# Edits to an antibody Fv at the R91 helix of the bacterial protease Prp

The target was the ribosomal processing cysteine protease Prp from Bacteria, an enzyme that trims a ribosomal protein; the sequence may be one domain of it. The binder was an antibody Fv of one heavy and one light chain.

Target (Prp): MIQFTVWKSRDQYRGFESAGHAGYAAMDEDDIICAAVSALTINAVNSISCFTEDAYELEQAEDGGFLRIYFPEEPGEKVSLLMDSLVLGIRNIEADYGNEYITLRVEEV

Starting design (VH and VL): VH: QVQLQQSGPELVKPGASVKISCKASGYTFTDYNMNWVKQRPGQGLEWIGRIFIRNGSANYSEKFKGKATLTADKSSSTAYMHLSSLTSVDSAVYFCARPPSILVPGDFTVYWGQGTSVTVSS VL: DILLTQSPAILSVSPGERVSLSCRASQSILFFLHWYQQRTNGSPRPLIKYVSQLYSGIPSRFSGSGSGTDFTLNINSVESEDIADYFCQQSLSDPLTFGAGTKLELK

Here is the predicted structure of the unmutated complex.
Amino acid sequence: MIQFTVWKSRDQYRGFESAGHAGYAAMDEDDIICAAVSALTINAVNSISCFTEDAYELEQAEDGGFLRIYFPEEPGEKVSLLMDSLVLGIRNIEADYGNEYITLRVEEV
Amino acid sequence: QVQLQQSGPELVKPGASVKISCKASGYTFTDYNMNWVKQRPGQGLEWIGRIFIRNGSANYSEKFKGKATLTADKSSSTAYMHLSSLTSVDSAVYFCARPPSILVPGDFTVYWGQGTSVTVSS
Amino acid sequence: DILLTQSPAILSVSPGERVSLSCRASQSILFFLHWYQQRTNGSPRPLIKYVSQLYSGIPSRFSGSGSGTDFTLNINSVESEDIADYFCQQSLSDPLTFGAGTKLELK
């Protein structure tokens, strides 16, 4: 199961974390849920880097089972929109496949 | 034009079962989820569950597990909800409802059936 | 389960008045909030999706705002055709949940 956590403070995004594997595919097969989540998260991080100057801190595991981004300062409008877009995509994956493969949580920090 | 036509009113006795139909037209039936919603007078709207028409899998609200079973017949473009072991609390209007597009699946509903009244009386 | 609390339960107004209907979530639902209108003996009709986006064909006198846990539906100048029940619904997590509704009526 992928646990996808979005952090908020005072109605502002502070970051997100994706941890775990969906377990949708059999061993030795490509996992379409893991692939979809990776595409959305990588595109969000790349878009922040390409289209904004907002600071961020990125951590990722070599095995691909962990990605975390943190915004040390209040994010601007562009980052907020990119985060809204990411969260929408993750919720749609959760709704399509079920909570046994991916869960979306929102945490106040 | 998207249309969801539901089956007519049901008057049934306690302990019986009922199967409500929802016939879809004006779109590709297998491309969209179908939601089912219960409405009792004074109780508001309750989400029962969602069926993915393409593969037949369904997600249920915990409250309705064992009460409702969602199915579909692709050849007739018809979704069904079976309600079992009916009691007075099951008397309600039941709606089928479809999301706005395949690109934004499943999470809110735009096209609603006309509703099916189920009355459980002794 | 995410509880949505709507207030007031009943709102009596004169034509032309501006009204505000409240929906509060038991936990943050970000922007996953939608509004529906339901006339007597009718099916729910979508009004607003994702907090503030008017659905196609909805008059501009309707608007929505809010985020997180607190949301508002506004009707800038109430018309007689707006007499209905109004429900909010969250789509952040299953089970999808609805508010109990606000009944709008004319004085």

Binder residues carry the prefix H: or L:, and target residues carry none. Numbering is sequential along each chain, not an antibody scheme. The structures and the binding outcomes below all came from a structure prediction model; none was measured.

## The starting interface

The site centered on a target helix running from D84 to Y97, flanked by a strand surface at K8, L104 and V106. In the starting model, the light chain covered the helix's greasy face: L:F31 lay against D84, V87 and L88, and L:F32 against V87, L88 and R91. L:L30 reached K8 and V106. R91 was the polar hub, held by salt bridges from L:D94 and H:D107 and by backbone hydrogen bonds from L:S91 and L:L92. At the far end, H:F52 packed against A95 and D96, and H:P105 against N92 and D96. H:R50 sat close to R91, with like charge.

Each variant was compared with the incumbent, the best design so far, which at first was the starting design.

## CDR-L1 on the helix, and the contacts around R91

Carrying L:F31T, in CDR-L1, the binder was predicted to bind far worse than the incumbent, which was retained. The phenylalanine had packed on D84, V87 and L88. With threonine, the model gave no trustworthy placement, so no new contacts could be read. The likely reason is lost aromatic bulk over V87 and L88.

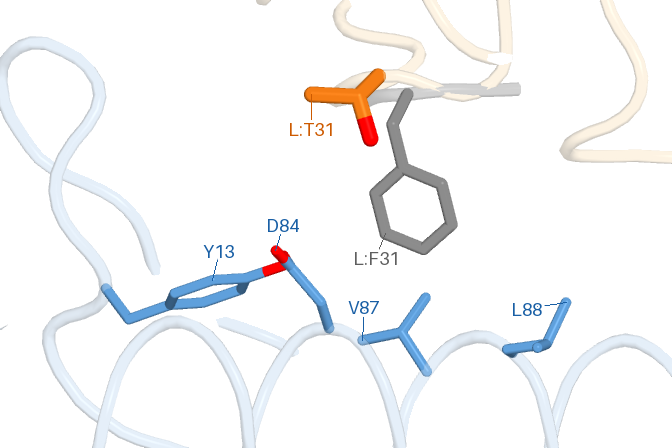
L:F31T with target residues Y13, D84, V87 and L88; the old side chain is gray, the new one orange and the target's residues blue. The close-ups each come from a single predicted structure, whose polar contacts are dashed; the description keeps to bonds found in a majority of the models.

The next variant combined H:P105T in CDR-H3 with L:D94I in CDR-L3. Assuming the binder acquired both, the complex was predicted to be far less stable, and the incumbent stayed. H:P105 had touched N92 and D96, while L:D94 had paired with R91. Neither replacement was placed reliably. Isoleucine cannot form a salt bridge, which may have contributed, but the two edits were not separated.

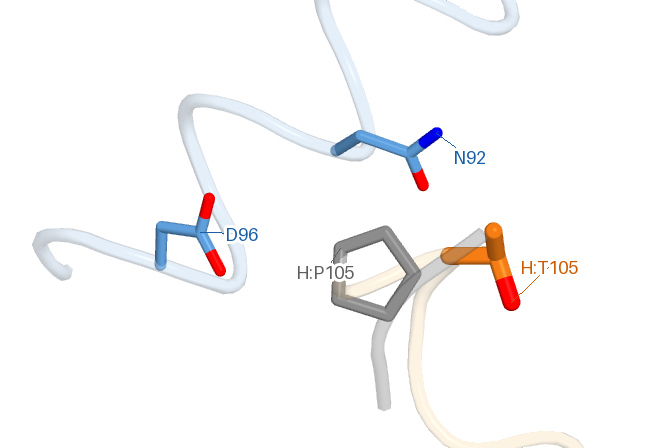
H:P105T with target residues N92 and D96.

L:F31E and its predicted consequence for complex formation: a large loss, leaving the incumbent in place. Glutamate replaced the same aromatic contact with D84, V87 and L88, and again the pose was unreliable. Like threonine, it lacks the aromatic ring; its negative charge would also be a poor match for D84.

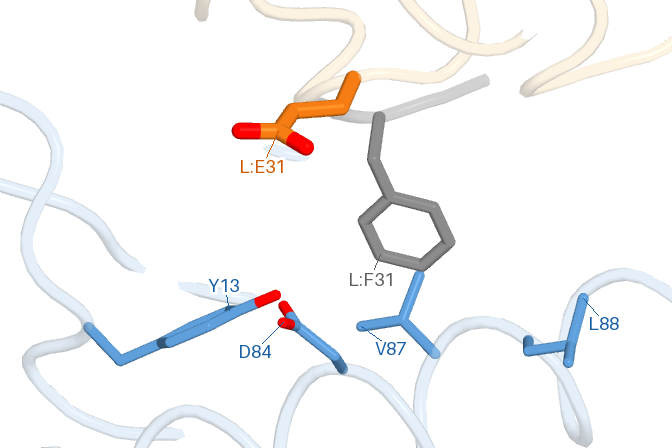
L:F31E with target residues Y13, D84, V87 and L88.

## CDR-H2 with CDR-L3 and CDR-L1

H:R50Y and L:L92F, set together against the incumbent, were predicted to be equivalent to it, and were not carried forward. The tyrosine replaced an arginine close to R91 and formed a hydrogen bond to the backbone of A95. L:F92 kept its own backbone hydrogen bond to R91 and packed on L104 as well as V106. These apparent gains brought no predicted advantage, and the contacts don't show why.

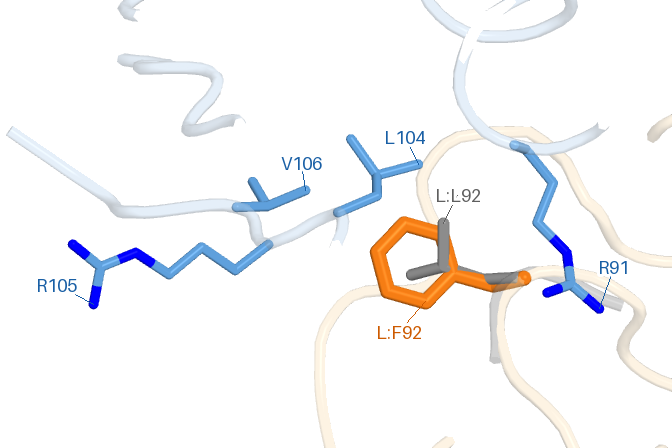
L:L92F with target residues R91, L104, R105 and V106.

With H:F52S in CDR-H2 and L:L30E in CDR-L1, the binder was predicted to bind far worse than the incumbent, which was kept. H:F52 had packed on A95 and D96, and L:L30 on K8 and V106; neither new side chain had a dependable position. Both edits exchanged a hydrophobic side chain for a polar one, a plausible cause, though this variant alone could not apportion the loss.

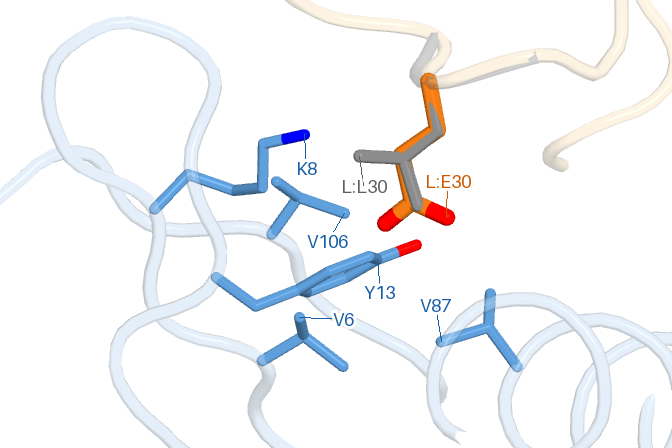
L:L30E, laid onto the earlier design's pose, with target residues V6, K8, Y13, V87 and V106.

## Heavy-chain loops near D96

Assuming the binder acquired H:N55R in CDR-H2 and H:F108L in CDR-H3, the complex was predicted to be more stable, and this pair became the new incumbent. H:N55 had made no steady target contact. H:R55 formed a salt bridge with D96 and a hydrogen bond to its backbone. Position 108 made no steady contact before or after. Opposite charge at D96 probably helped, but the share due to H:F108L remained unknown.

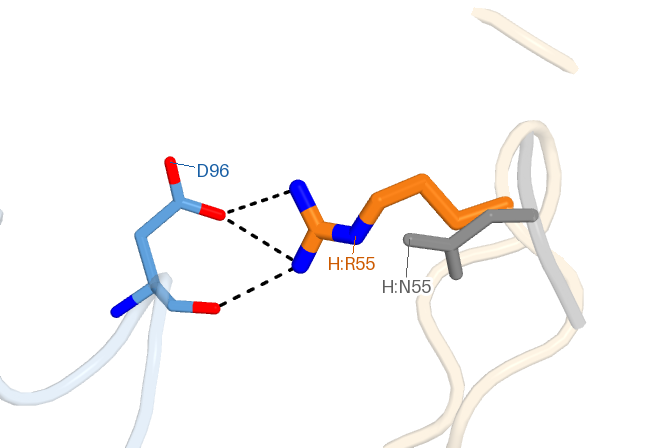
H:N55R with target residue D96.

## CDR-L3 and CDR-L1 beside R91, K8 and V106

L:L92P and its predicted consequence for complex formation: a large loss, so the incumbent stood. L:L92 had made a backbone hydrogen bond to R91 and packed on L104 and V106. The proline had no reliable pose. Its ring restricts the backbone, which may be costly where the backbone itself makes a contact.

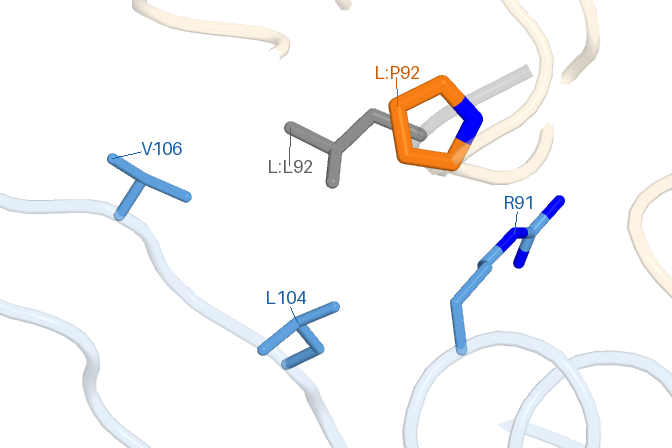
L:L92P, laid onto the earlier design's pose, with target residues R91, L104 and V106.

L:F32Q, set against the incumbent, was predicted to be far worse and was dropped. The phenylalanine had packed on V87, L88 and R91; the glutamine could not be placed with confidence. A polar, non-aromatic side chain was probably a poor substitute on this largely hydrophobic patch.

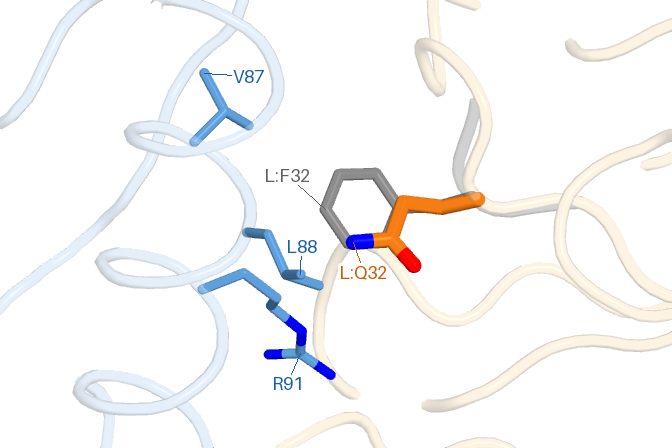
L:F32Q, laid onto the earlier design's pose, with target residues V87, L88 and R91.

Carrying L:L30D, the binder was predicted to bind worse than the incumbent, which was retained. L:L30 had packed on K8, V87 and V106. The aspartate gained a salt bridge with K8 and a hydrogen bond to Y13, but lost V87 and came close to D84. The new polar contacts apparently did not repay the lost hydrophobic packing and the like charge at D84.

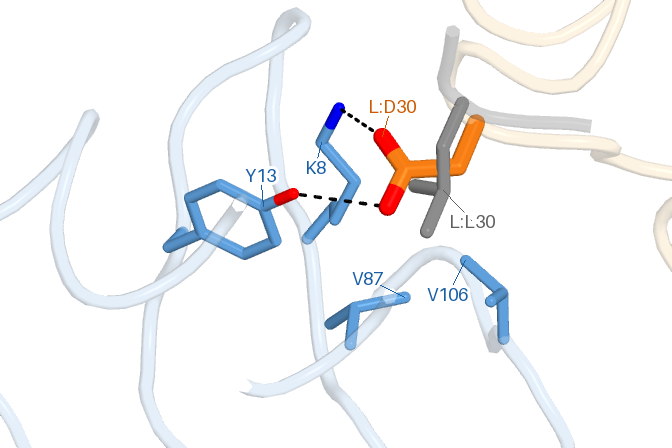
L:L30D with target residues K8, Y13, V87 and V106.

Assuming the binder acquired L:L92R, the complex was predicted to be less stable, and the incumbent remained. The backbone hydrogen bond to R91 survived, and the arginine side chain added one to the backbone of L104. It no longer packed on V106, however, and L:L30 lost its packing on K8 and V87. Less hydrophobic contact is the likely reason.

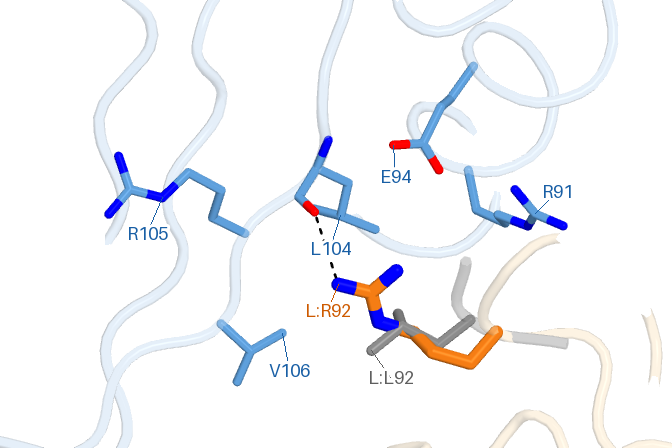
L:L92R with target residues R91, E94, L104, R105 and V106.

L:L30R and its predicted consequence for complex formation: a large loss, with the incumbent unchanged. Leucine's contacts with K8, V87 and V106 gave way to an unreliable pose. Arginine brought positive charge towards K8, as well as replacing a hydrophobic side chain.

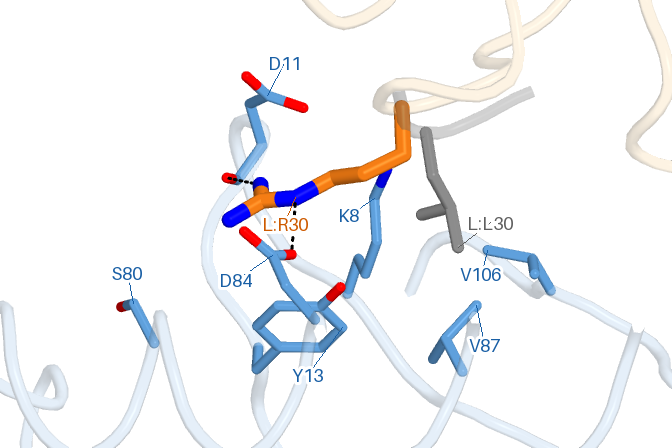
L:L30R with target residues K8, D11, Y13, S80, D84, V87 and V106.

L:L30E, now tested alone against the incumbent, was predicted to be far worse and was rejected. Its position, too, was unreliable in the model. Glutamate could in principle pair with K8, but, like the other charged replacements here, it was a poor substitute for leucine beside V87 and V106. The result also showed that this edit could be very damaging without H:F52S, whose own effect stayed unresolved.

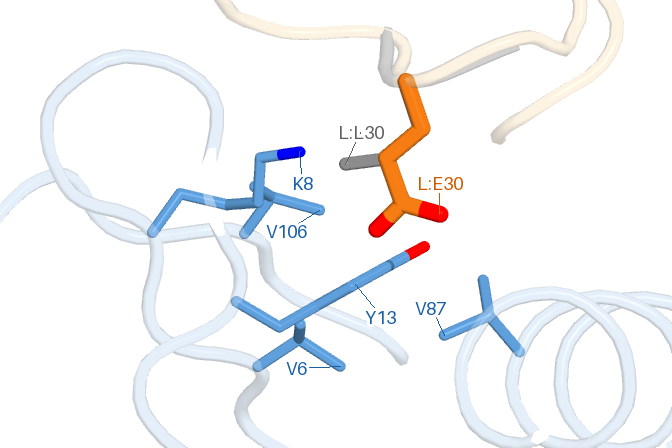
L:L30E alone, laid onto the earlier design's pose, with target residues V6, K8, Y13, V87 and V106.

Carrying L:S28L, also in CDR-L1, the binder was predicted to bind better than the incumbent and replaced it. The serine had made only marginal contact with V106, whereas the leucine packed firmly against it. L:F31 also regained its contact with L88. Added hydrophobic surface facing V106 is the simplest explanation.

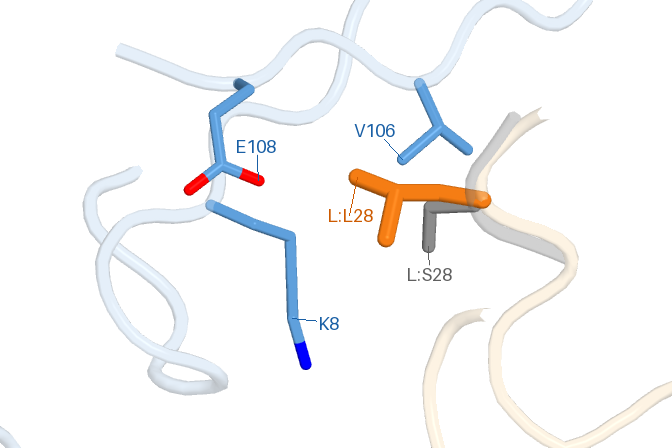
L:S28L with target residues K8, V106 and E108.

## CDR-L3 between R91 and E94

Assuming the binder acquired L:S93D and L:D94Q, the complex was predicted to be far less stable, and the incumbent was kept. L:D94 had formed a salt bridge with R91; L:Q94 made only slight contact with it. L:D93 meanwhile placed negative charge near E94, and H:R55 lost its salt bridge with D96. The altered charges probably mattered, but the two edits could not be judged separately.

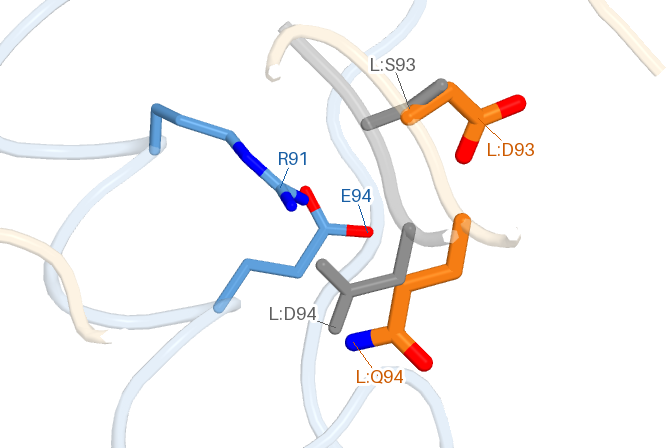
L:S93D and L:D94Q with target residues R91 and E94.

## CDR-H2 and CDR-H3 at the end of the helix

H:R55V and its predicted consequence for complex formation: a loss, so the incumbent kept arginine. The valine made no steady target contact, giving up both the salt bridge with D96 and the hydrogen bond to its backbone. An uncharged side chain could not replace that pairing. This single edit supported arginine over valine, though not directly over the original asparagine.

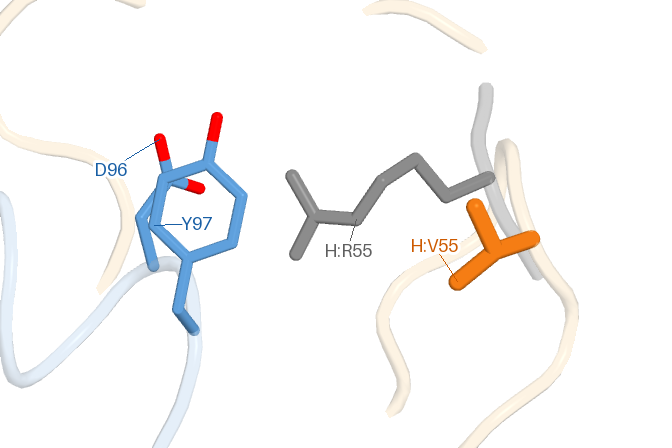
H:R55V with target residues D96 and Y97.

H:T109D, in CDR-H3, set against the incumbent, was predicted to be better and became the new incumbent. Position 109 touched the target neither before nor after. Elsewhere, H:N33 gained a hydrogen bond to the backbone of D96, and H:F52 packed on Y97 and G98. H:R55 gave up its contacts with D96, and H:P105 its packing on N92. These shifts accompanied the gain but do not establish its cause.

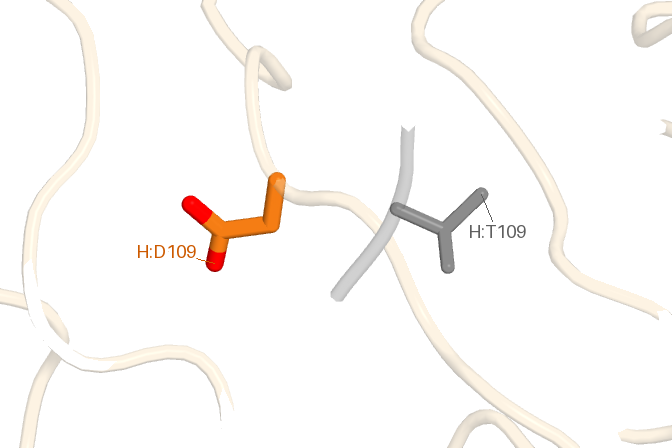
H:T109D, with the old binder laid onto the new pose and no target residue close enough to be drawn.

## The final design

The overall best design carried H:N55R, H:F108L, L:S28L and H:T109D, and was predicted to bind far better than the starting design.

Final design (VH and VL): VH: QVQLQQSGPELVKPGASVKISCKASGYTFTDYNMNWVKQRPGQGLEWIGRIFIRRGSANYSEKFKGKATLTADKSSSTAYMHLSSLTSVDSAVYFCARPPSILVPGDLDVYWGQGTSVTVSS VL: DILLTQSPAILSVSPGERVSLSCRASQLILFFLHWYQQRTNGSPRPLIKYVSQLYSGIPSRFSGSGSGTDFTLNINSVESEDIADYFCQQSLSDPLTFGAGTKLELK

In its confidently modelled interface, H:R55 paired with E29 and formed a hydrogen bond to the backbone of Y97. H:I102 packed on N92, I93, D96 and Y97. L:L28 reached V106 and E108, and L:D94 still paired with R91.

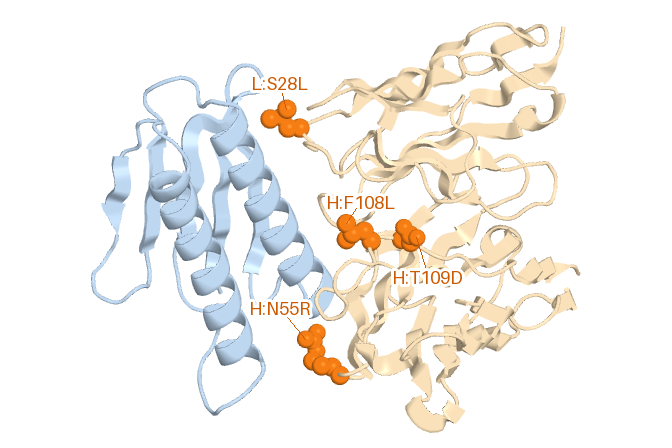
The whole final complex, with the target pale blue, the binder pale orange and the side chains that differ from the start shown as orange spheres.

## What this target wants from a binder

The predictions favored a hydrophobic light-chain surface across V87, L88 and V106. L:F31 and L:F32 carried the helix contact, and every replacement tried there was polar and far worse, so aromatic side chains are the safer choice. L:L30 was best left as leucine: aspartate, glutamate and arginine all lost, even when aspartate paired with K8. Leucine at L:28 extended the same surface.

At L:92, the predictions favored a hydrophobic side chain and a backbone free to bond with R91. Proline and arginine were worse; phenylalanine was tolerated alongside H:R50Y. Keeping the acid at L:94 opposite R91 is sensible, but both tests there included a second edit, so its individual worth is unproven.

On the heavy chain, arginine at H:55 suited the acidic surroundings, pairing with D96 or E29 as the pose shifted, and valine was worse. Aspartate at H:109 was favored without touching the target, a reminder that contacts do not explain every gain. The separate effects of H:F52S, H:P105T, H:R50Y and H:F108L remain open. The main things to avoid are polar or charged replacements in the light chain's hydrophobic patch, and added negative charge near D84 or E94.